The binder covered a patch of helix, strand and loop on a Meloidogyne metalloendopeptidase, where a tryptophan and several other nonpolar side chains lay among arginines, asparagines and a lysine. Every structure and binding outcome here was computed, with no experimental measurement behind it.

Target sequence: MIEDGLKLISQKTCIKFKKLDNSLENEEVKHLKFLHYGSGCGTLVGANGYNTSLKHSIYLDIDYCVTIGTVAHEVMHALGFHHEMIRADRNGSVWINFKAISDDMKRQYHRLKDTKQFNQRYDYGSVMHYPPEDYRSGIFEIISLMRDYQSTMGQRIDISFKDAKILNLVYCKNINIISILIK

Starting minibinder, 73 residues: MTEEDQELADELAEQFTEFLNDGPLDPNLRERFWDFMDRIREKFPDEPSPPRFSVSEDEDGDRFNMNISLEED

Predicted structure:
């Protein structure tokens, strides 16, 4: 599962992943660390991409949220990617129905003041885009201003063409090998 | 496109904005949103360019405005 999710990135970019064994020596090498933790999947966004810390933890709940697309989504967070619907320029592309969003989740939808966009337009199909509705209520939280893209939002099948393009722009001036630990 | 056309578009956008901000949760909101945009496109033909839509939001993200521009970009 994890390795197949990593292939979504490595097959479309210069980024390669090297699996390290779980020795004490490898805990001290810069790496992405995959942890099973029974409370959902999540990753803090990496400051300035991958290069700011010795390790970056990716939390996966194998029973509830782990798919190959979710693995790629969390790795992209570690590589410095925010959610697509919080782009500074989102308001030309989507409307956020905050009344449909629970109070404890509203902060997840607040627009960032400034985002790096690498000259790429808003990507409804990004693996970093939230689904447009709350699975439990069926009420739409996100409405596309371009109706044909409504069903594109929230996919977790693969990284998009634009996801891959931005990864290559940011990380592929040279071949990039990223060490991983799977716990 | 005239100044009067832009003023009318602004008035219609304000009415829809009030619905979006103050109206009830509506399971058909997606269709209402797109129906509004279609009616604007029908009322204001795409000469010199089609209507462009965007949303602006207040500082807290609790309220927003629908914006319509009839001018060339």
């Amino acid at each position: 599962m994890i390795e197949d999710g990593l292939k979504l990135i490595s097959q479309k970019t210069c980024i390669k992943f090297k699996k390290l064994d779980n020795s004490l020596e490898n805990e001290e090498v810069k790496h992405l660390k995959f942890l099973h933790y029974g409370s959902g999947c999540g990753t803090l966004v990496g400051a300035n991409g991958y290069n700011t810390s010795l390790k970056h933890s990716i939390y996966l709940d194998i029973d509830y949220c782990v798919t190959i697309g979710t693995v790629a989504h969390e790795v992209m967070h570690a590589l410095g990617f925010h959610h697509e619907m919080i782009r500074a320029d989102r308001n030309g592309s989507v409307w956020i129905n905050f009344k449909a969003i629970s109070d404890d989740m509203k902060r997840q939808y607040h627009r960032l003041k400034d985002t790096k966009q690498f000259n790429q337009r808003y990507d409804y199909g990004s693996v970093m885009h939230y689904p447009p509705e709350d699975y439990r209520s069926g009420i739409f939280e996100i409405i596309s201003l371009m109706r044909d893209y409504q069903s594109t939002m929230g996919q977790r099948i693969d990284i998009s063409f634009k996801d891959a393009k931005i990864l290559n722009l940011v990380y592929c001036k040279n071949i990039n090998i990223i060490s991983i630990l799977i716990k | 496109m005239t100044e009067e056309d832009q003023e009318l578009a602004d008035e219609l956008a304000e009415q829809f904005t009030e619905f979006l901000n103050d109206g009830p949760l509506d399971p058909n909101l997606r269709e209402r949103f797109w129906d509004f945009m279609d009616r604007i496109r029908e009322k204001f033909p795409d000469e010199p360019s089609p209507p462009r839509f965007s949303v602006s939001e207040d500082e807290d993200g609790d309220r927003f405005n629908m914006n319509i521009s009839l001018e060339e970009d």

At the start, the binder's L20, L29, F33, V55 and F64 gathered around the target's W95. Its second helix lay against target residues I143, L145 and R147, while its first strand met the target's R90 and N91.

## Variant 1: N21→Y

As a result of N21→Y, predicted affinity decreased. In the binder's first helix, N21 had made a backbone hydrogen bond to the target's K99. Tyrosine's bulk may have disturbed that approach, but the variant could not be placed reliably on the target. The starting sequence remained the working design.

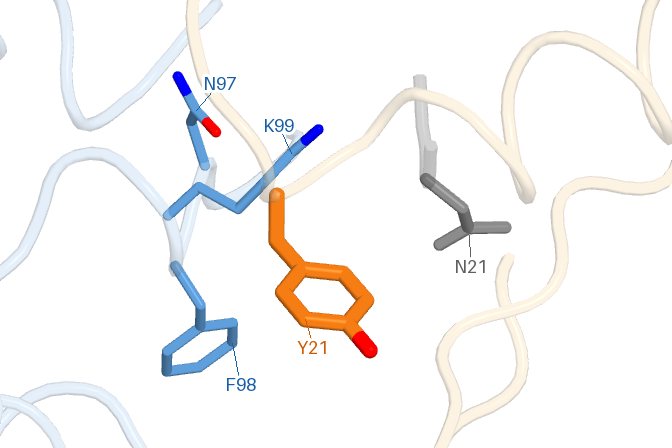
N21→Y laid onto the earlier pose, with the old side chain gray, the new one orange and target residues N97, F98 and K99 blue. These views use one predicted model apiece and draw its polar contacts as dashes; the description keeps to bonds found in a majority of the models.

## Variant 2: P24→A and R30→A

The binder bearing P24→A and R30→A far outperformed the working design in predicted binding, and both substitutions were kept. In the loop, P24 had made no lasting contact, whereas A24 rested against the target's K99 and formed a backbone hydrogen bond to N97. In the second helix, R30 had touched the target's F140 and Q150; A30 touched F140 and I143.

Elsewhere, the binder's E31 and D35 gained salt bridges to the target's R147, although L20, G23 and V55 lost backbone hydrogen bonds. Removing proline may have freed the loop, and removing arginine may have eased repulsion near R147, but neither substitution was tested alone.

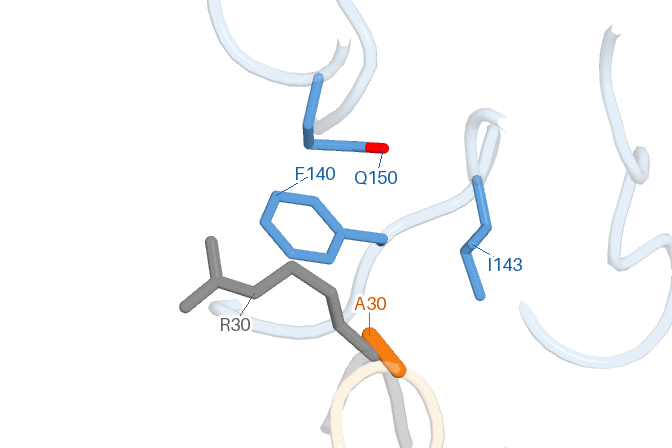
R30→A with target residues F140, I143 and Q150.

## Variant 3: F53→W and F64→Y

Modelling suggested that F53→W with F64→Y severely hindered recognition of the target, and the pair was dropped. On the binder's strands, F53 had only grazed the target, while F64 had nestled against its W95, N97 and K99. A larger ring or an added hydroxyl may have fitted poorly, but no dependable complex emerged to show which.

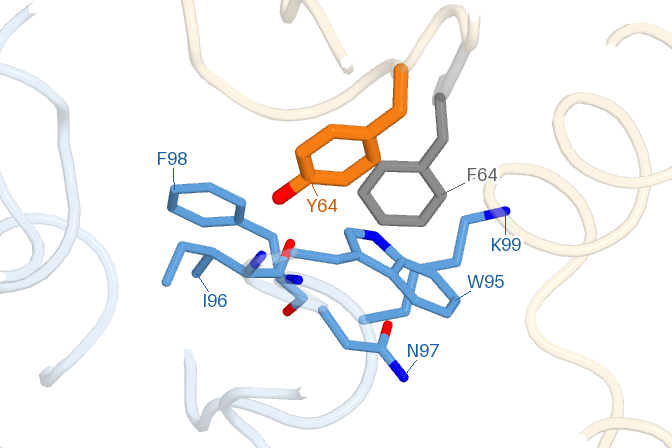
F64→Y laid onto the earlier pose, with target residues W95 through K99.

## Variant 4: S56→Y

Carrying S56→Y, the binder was predicted to bind far worse than the working design. The first-strand serine had brushed the target's N91. Tyrosine found no stable partner, and neighbouring V55 lost its backbone pairing with N91, suggesting that the large ring displaced the strand. Serine stayed.

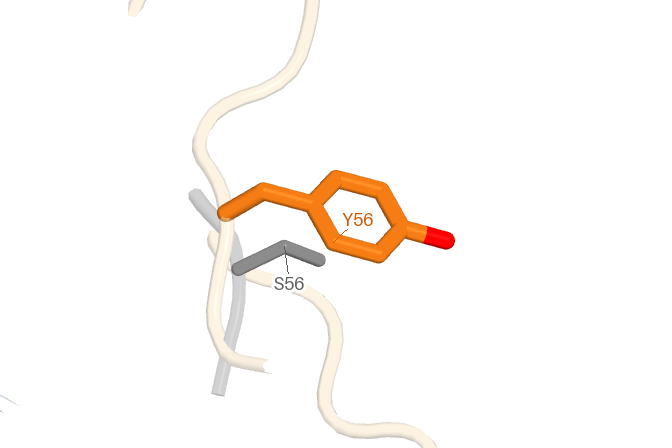
S56→Y, with the old binder laid onto the new pose.

## Variant 5: L25→Y

L25→Y left predicted affinity about as it was and was not adopted. The loop leucine had leaned on the target's K99 and A100. Tyrosine gave up A100 but still touched K99 and hydrogen-bonded to its backbone, while the binder's V55 regained a hydrogen bond to the target's N91. Gains and losses apparently balanced.

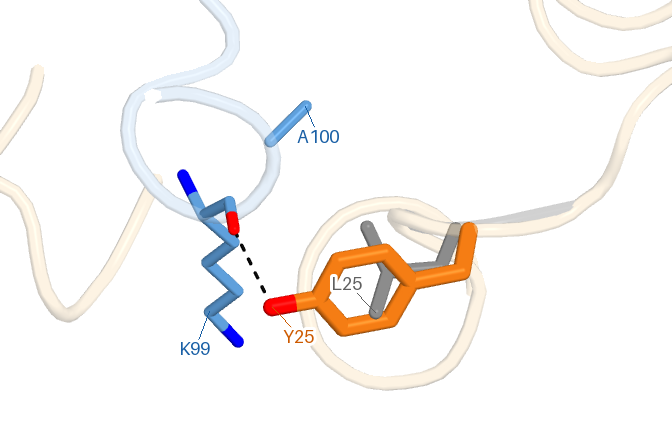
L25→Y with target residues K99 and A100.

## Variant 6: E57→R

Given E57→R, the variant was expected to fall far short of the working design in binding. Both side chains reached the target's F98 from the first strand, but only glutamate formed a salt bridge with its R90. The binder's D62 also lost a backbone hydrogen bond to the target's K99. Reversing the charge probably turned attraction into repulsion, and E57 was retained.

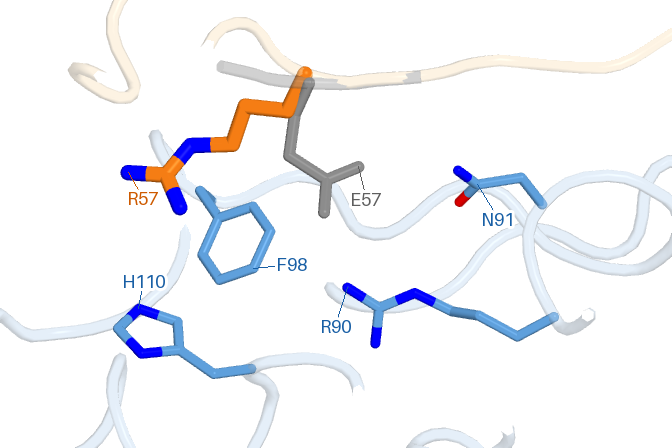
E57→R with target residues R90, N91, F98 and H110.

## Variant 7: L20→T and L29→H

With L20→T and L29→H, predicted affinity fell sharply, so both leucines stayed. They had met the target's W95 from the first and second helices. Threonine kept that contact, histidine did not, and the intervening loop lost contacts with the target's N97 and K99. Polar side chains probably suited the tryptophan's greasy surface less well, though their separate effects were unknown.

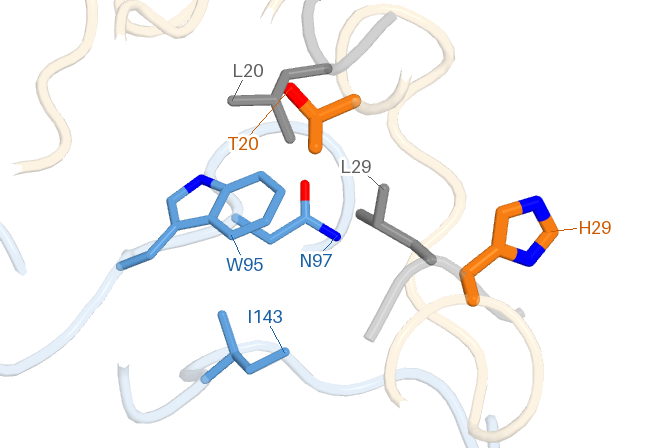
L20→T and L29→H with target residues W95, N97 and I143.

## Variant 8: E59→N

The binder bearing E59→N greatly underperformed the working design in the predictions and was set aside. This loop glutamate had only skimmed the target's H110, and asparagine made no persistent contact. The binder's L25 also slipped off the target's K99, but these small changes did not readily explain so large a drop.

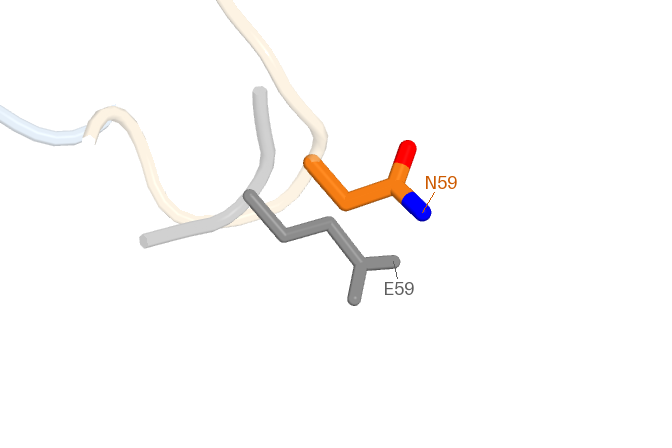
E59→N in a binder loop.

## Variant 9: L20→D and N21→R

The model suggested that L20→D with N21→R strongly impaired recognition, and neither was kept. These first-helix positions had supplied packing against the target's W95 and a backbone hydrogen bond to K99. Burying aspartate beside tryptophan, or bringing arginine near lysine, could be costly, but the variant's placement was too uncertain to tell.

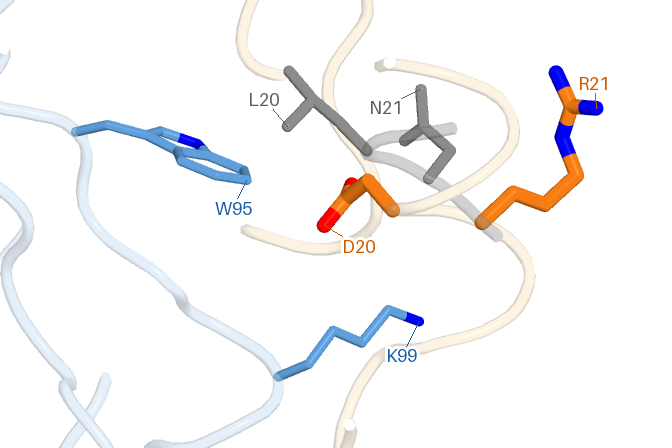
L20→D and N21→R with target residues W95 and K99.

## Variant 10: F33→R

Carrying F33→R, the binder was computed to bind much worse than the working design. From the second helix, phenylalanine had spanned the target's W95, I143 and L145. Arginine lost L145 and probably paid a price for bringing charge into a nonpolar patch. F33 remained.

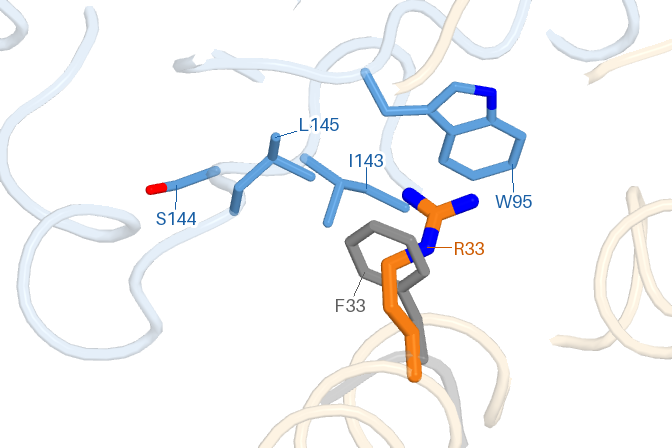
F33→R with target residues W95, I143, S144 and L145.

## Variant 11: L29→V

L29→V improved predicted affinity and joined the working design. Like leucine, valine sat against the target's W95, while farther along the second helix R41 gained a hydrogen bond to the backbone of the target's L145. A smaller side chain that stayed nonpolar, unlike the earlier histidine, may have let the helix settle more snugly.

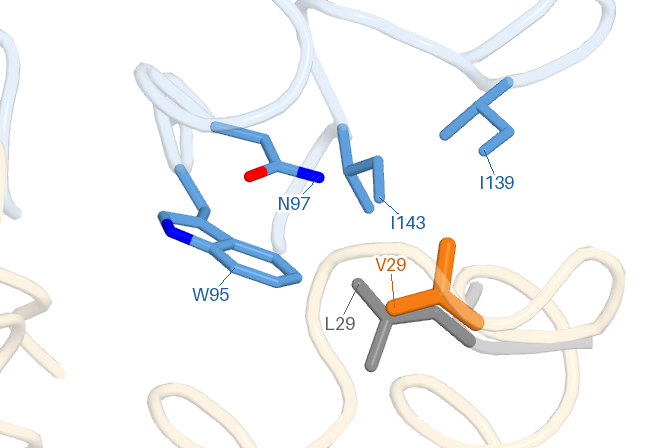
L29→V with target residues W95, N97, I139 and I143.

## Variant 12: V55→T

Given V55→T, binding was expected to be far weaker than the working design's, so valine stayed. It had touched the target's W95 and paired backbone to backbone with N91. Threonine, similar in shape but bearing a hydroxyl, traded both for a different hydrogen bond to N91. The binder's loop around L25 also shifted from the target's N97 and K99 toward F140 and I143, suggesting that valine had helped hold the interface in register.

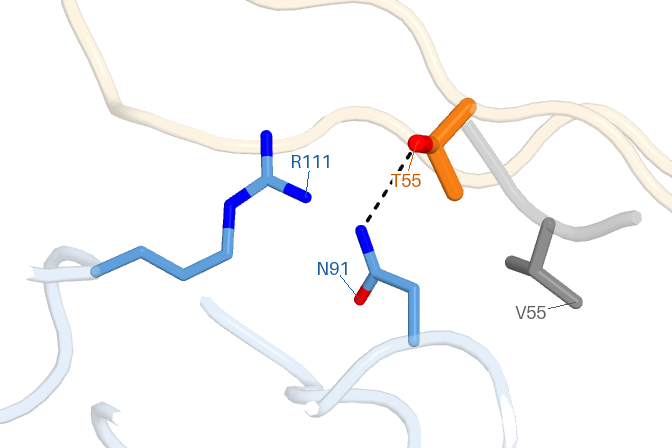
V55→T with target residues N91 and R111, the old binder laid onto the new pose.

## Variant 13: P45→A

After P45→A, predicted affinity held about level. Neither proline nor alanine engaged the target from this binder loop, which probably explained the indifference. Proline was kept.

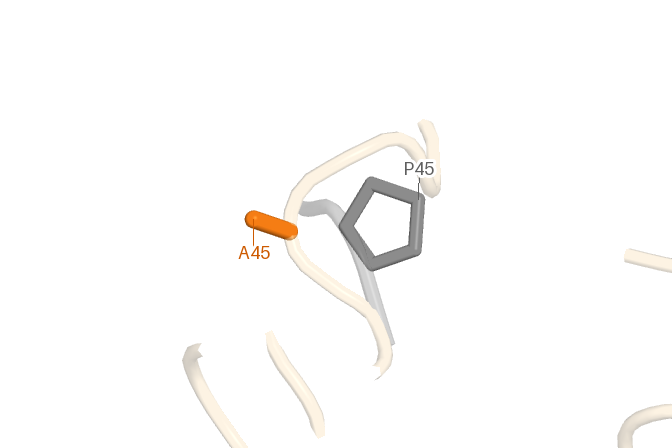
P45→A in a binder loop.

## Variant 14: N65→K

The binder bearing N65→K was predicted to perform much like the working design, which stayed unchanged. Although next to F64 on the second strand, neither residue made a lasting target contact, so the added charge apparently mattered little.

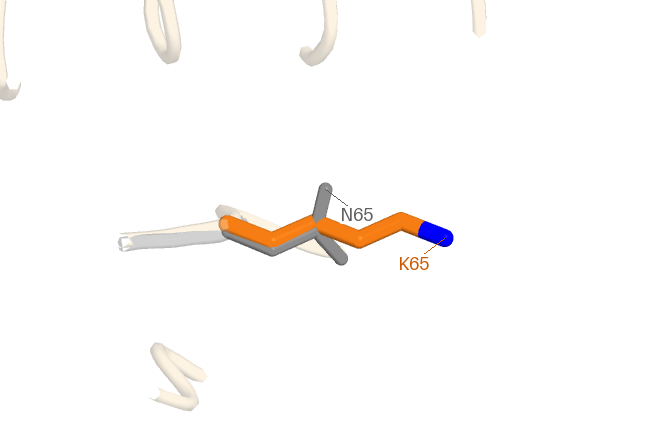
N65→K in the binder's second strand.

## Variant 15: E18→K

Modelling suggested that E18→K had little effect on recognition, and it was not carried forward. Unlike E57, this first-helix glutamate had no steady partner on the target to lose, and lysine gained none.

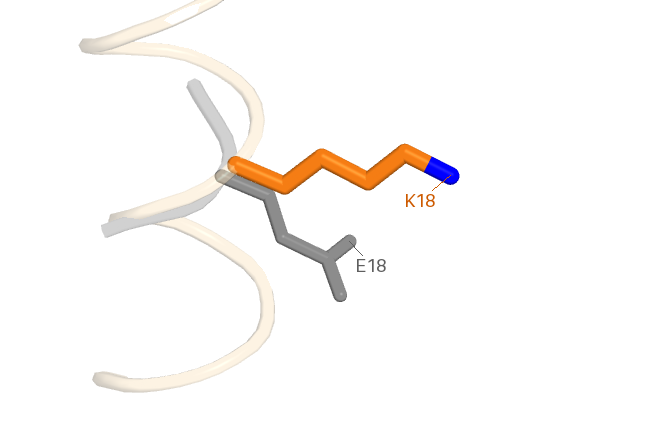
E18→K in the binder's first helix.

## What the target wants

The best design overall combined P24→A, L29→V and R30→A. It was predicted to bind far better than the start, with a confidently modelled interface.

Final sequence: MTEEDQELADELAEQFTEFLNDGALDPNVAERFWDFMDRIREKFPDEPSPPRFSVSEDEDGDRFNMNISLEED

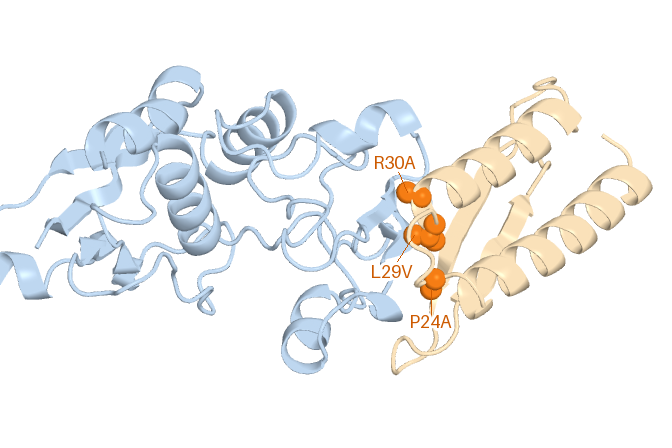
The final complex, with the target pale blue, the binder pale orange and side chains that differ from the start as orange spheres.

The predictions favored a nonpolar collar around the target's W95: aliphatic side chains at binder positions 20, 29 and 55, with valine preferred to leucine at 29, and phenylalanines at 33 and 64. Alanines at 24 and 30 were favored as a pair. The binder's W34 and M37 extended the packing over the target's I143 and L145, though neither was varied.

Around that core, the favored design placed E57 opposite the target's R90 and E31, D35 and D38 opposite R147, with backbone hydrogen bonds to N91, N97 and K99. The predictions argued against polar or charged residues in the collar, a bulky ring at position 56, a positive charge facing R90 and, for unclear reasons, tyrosine at 21 or asparagine at 59.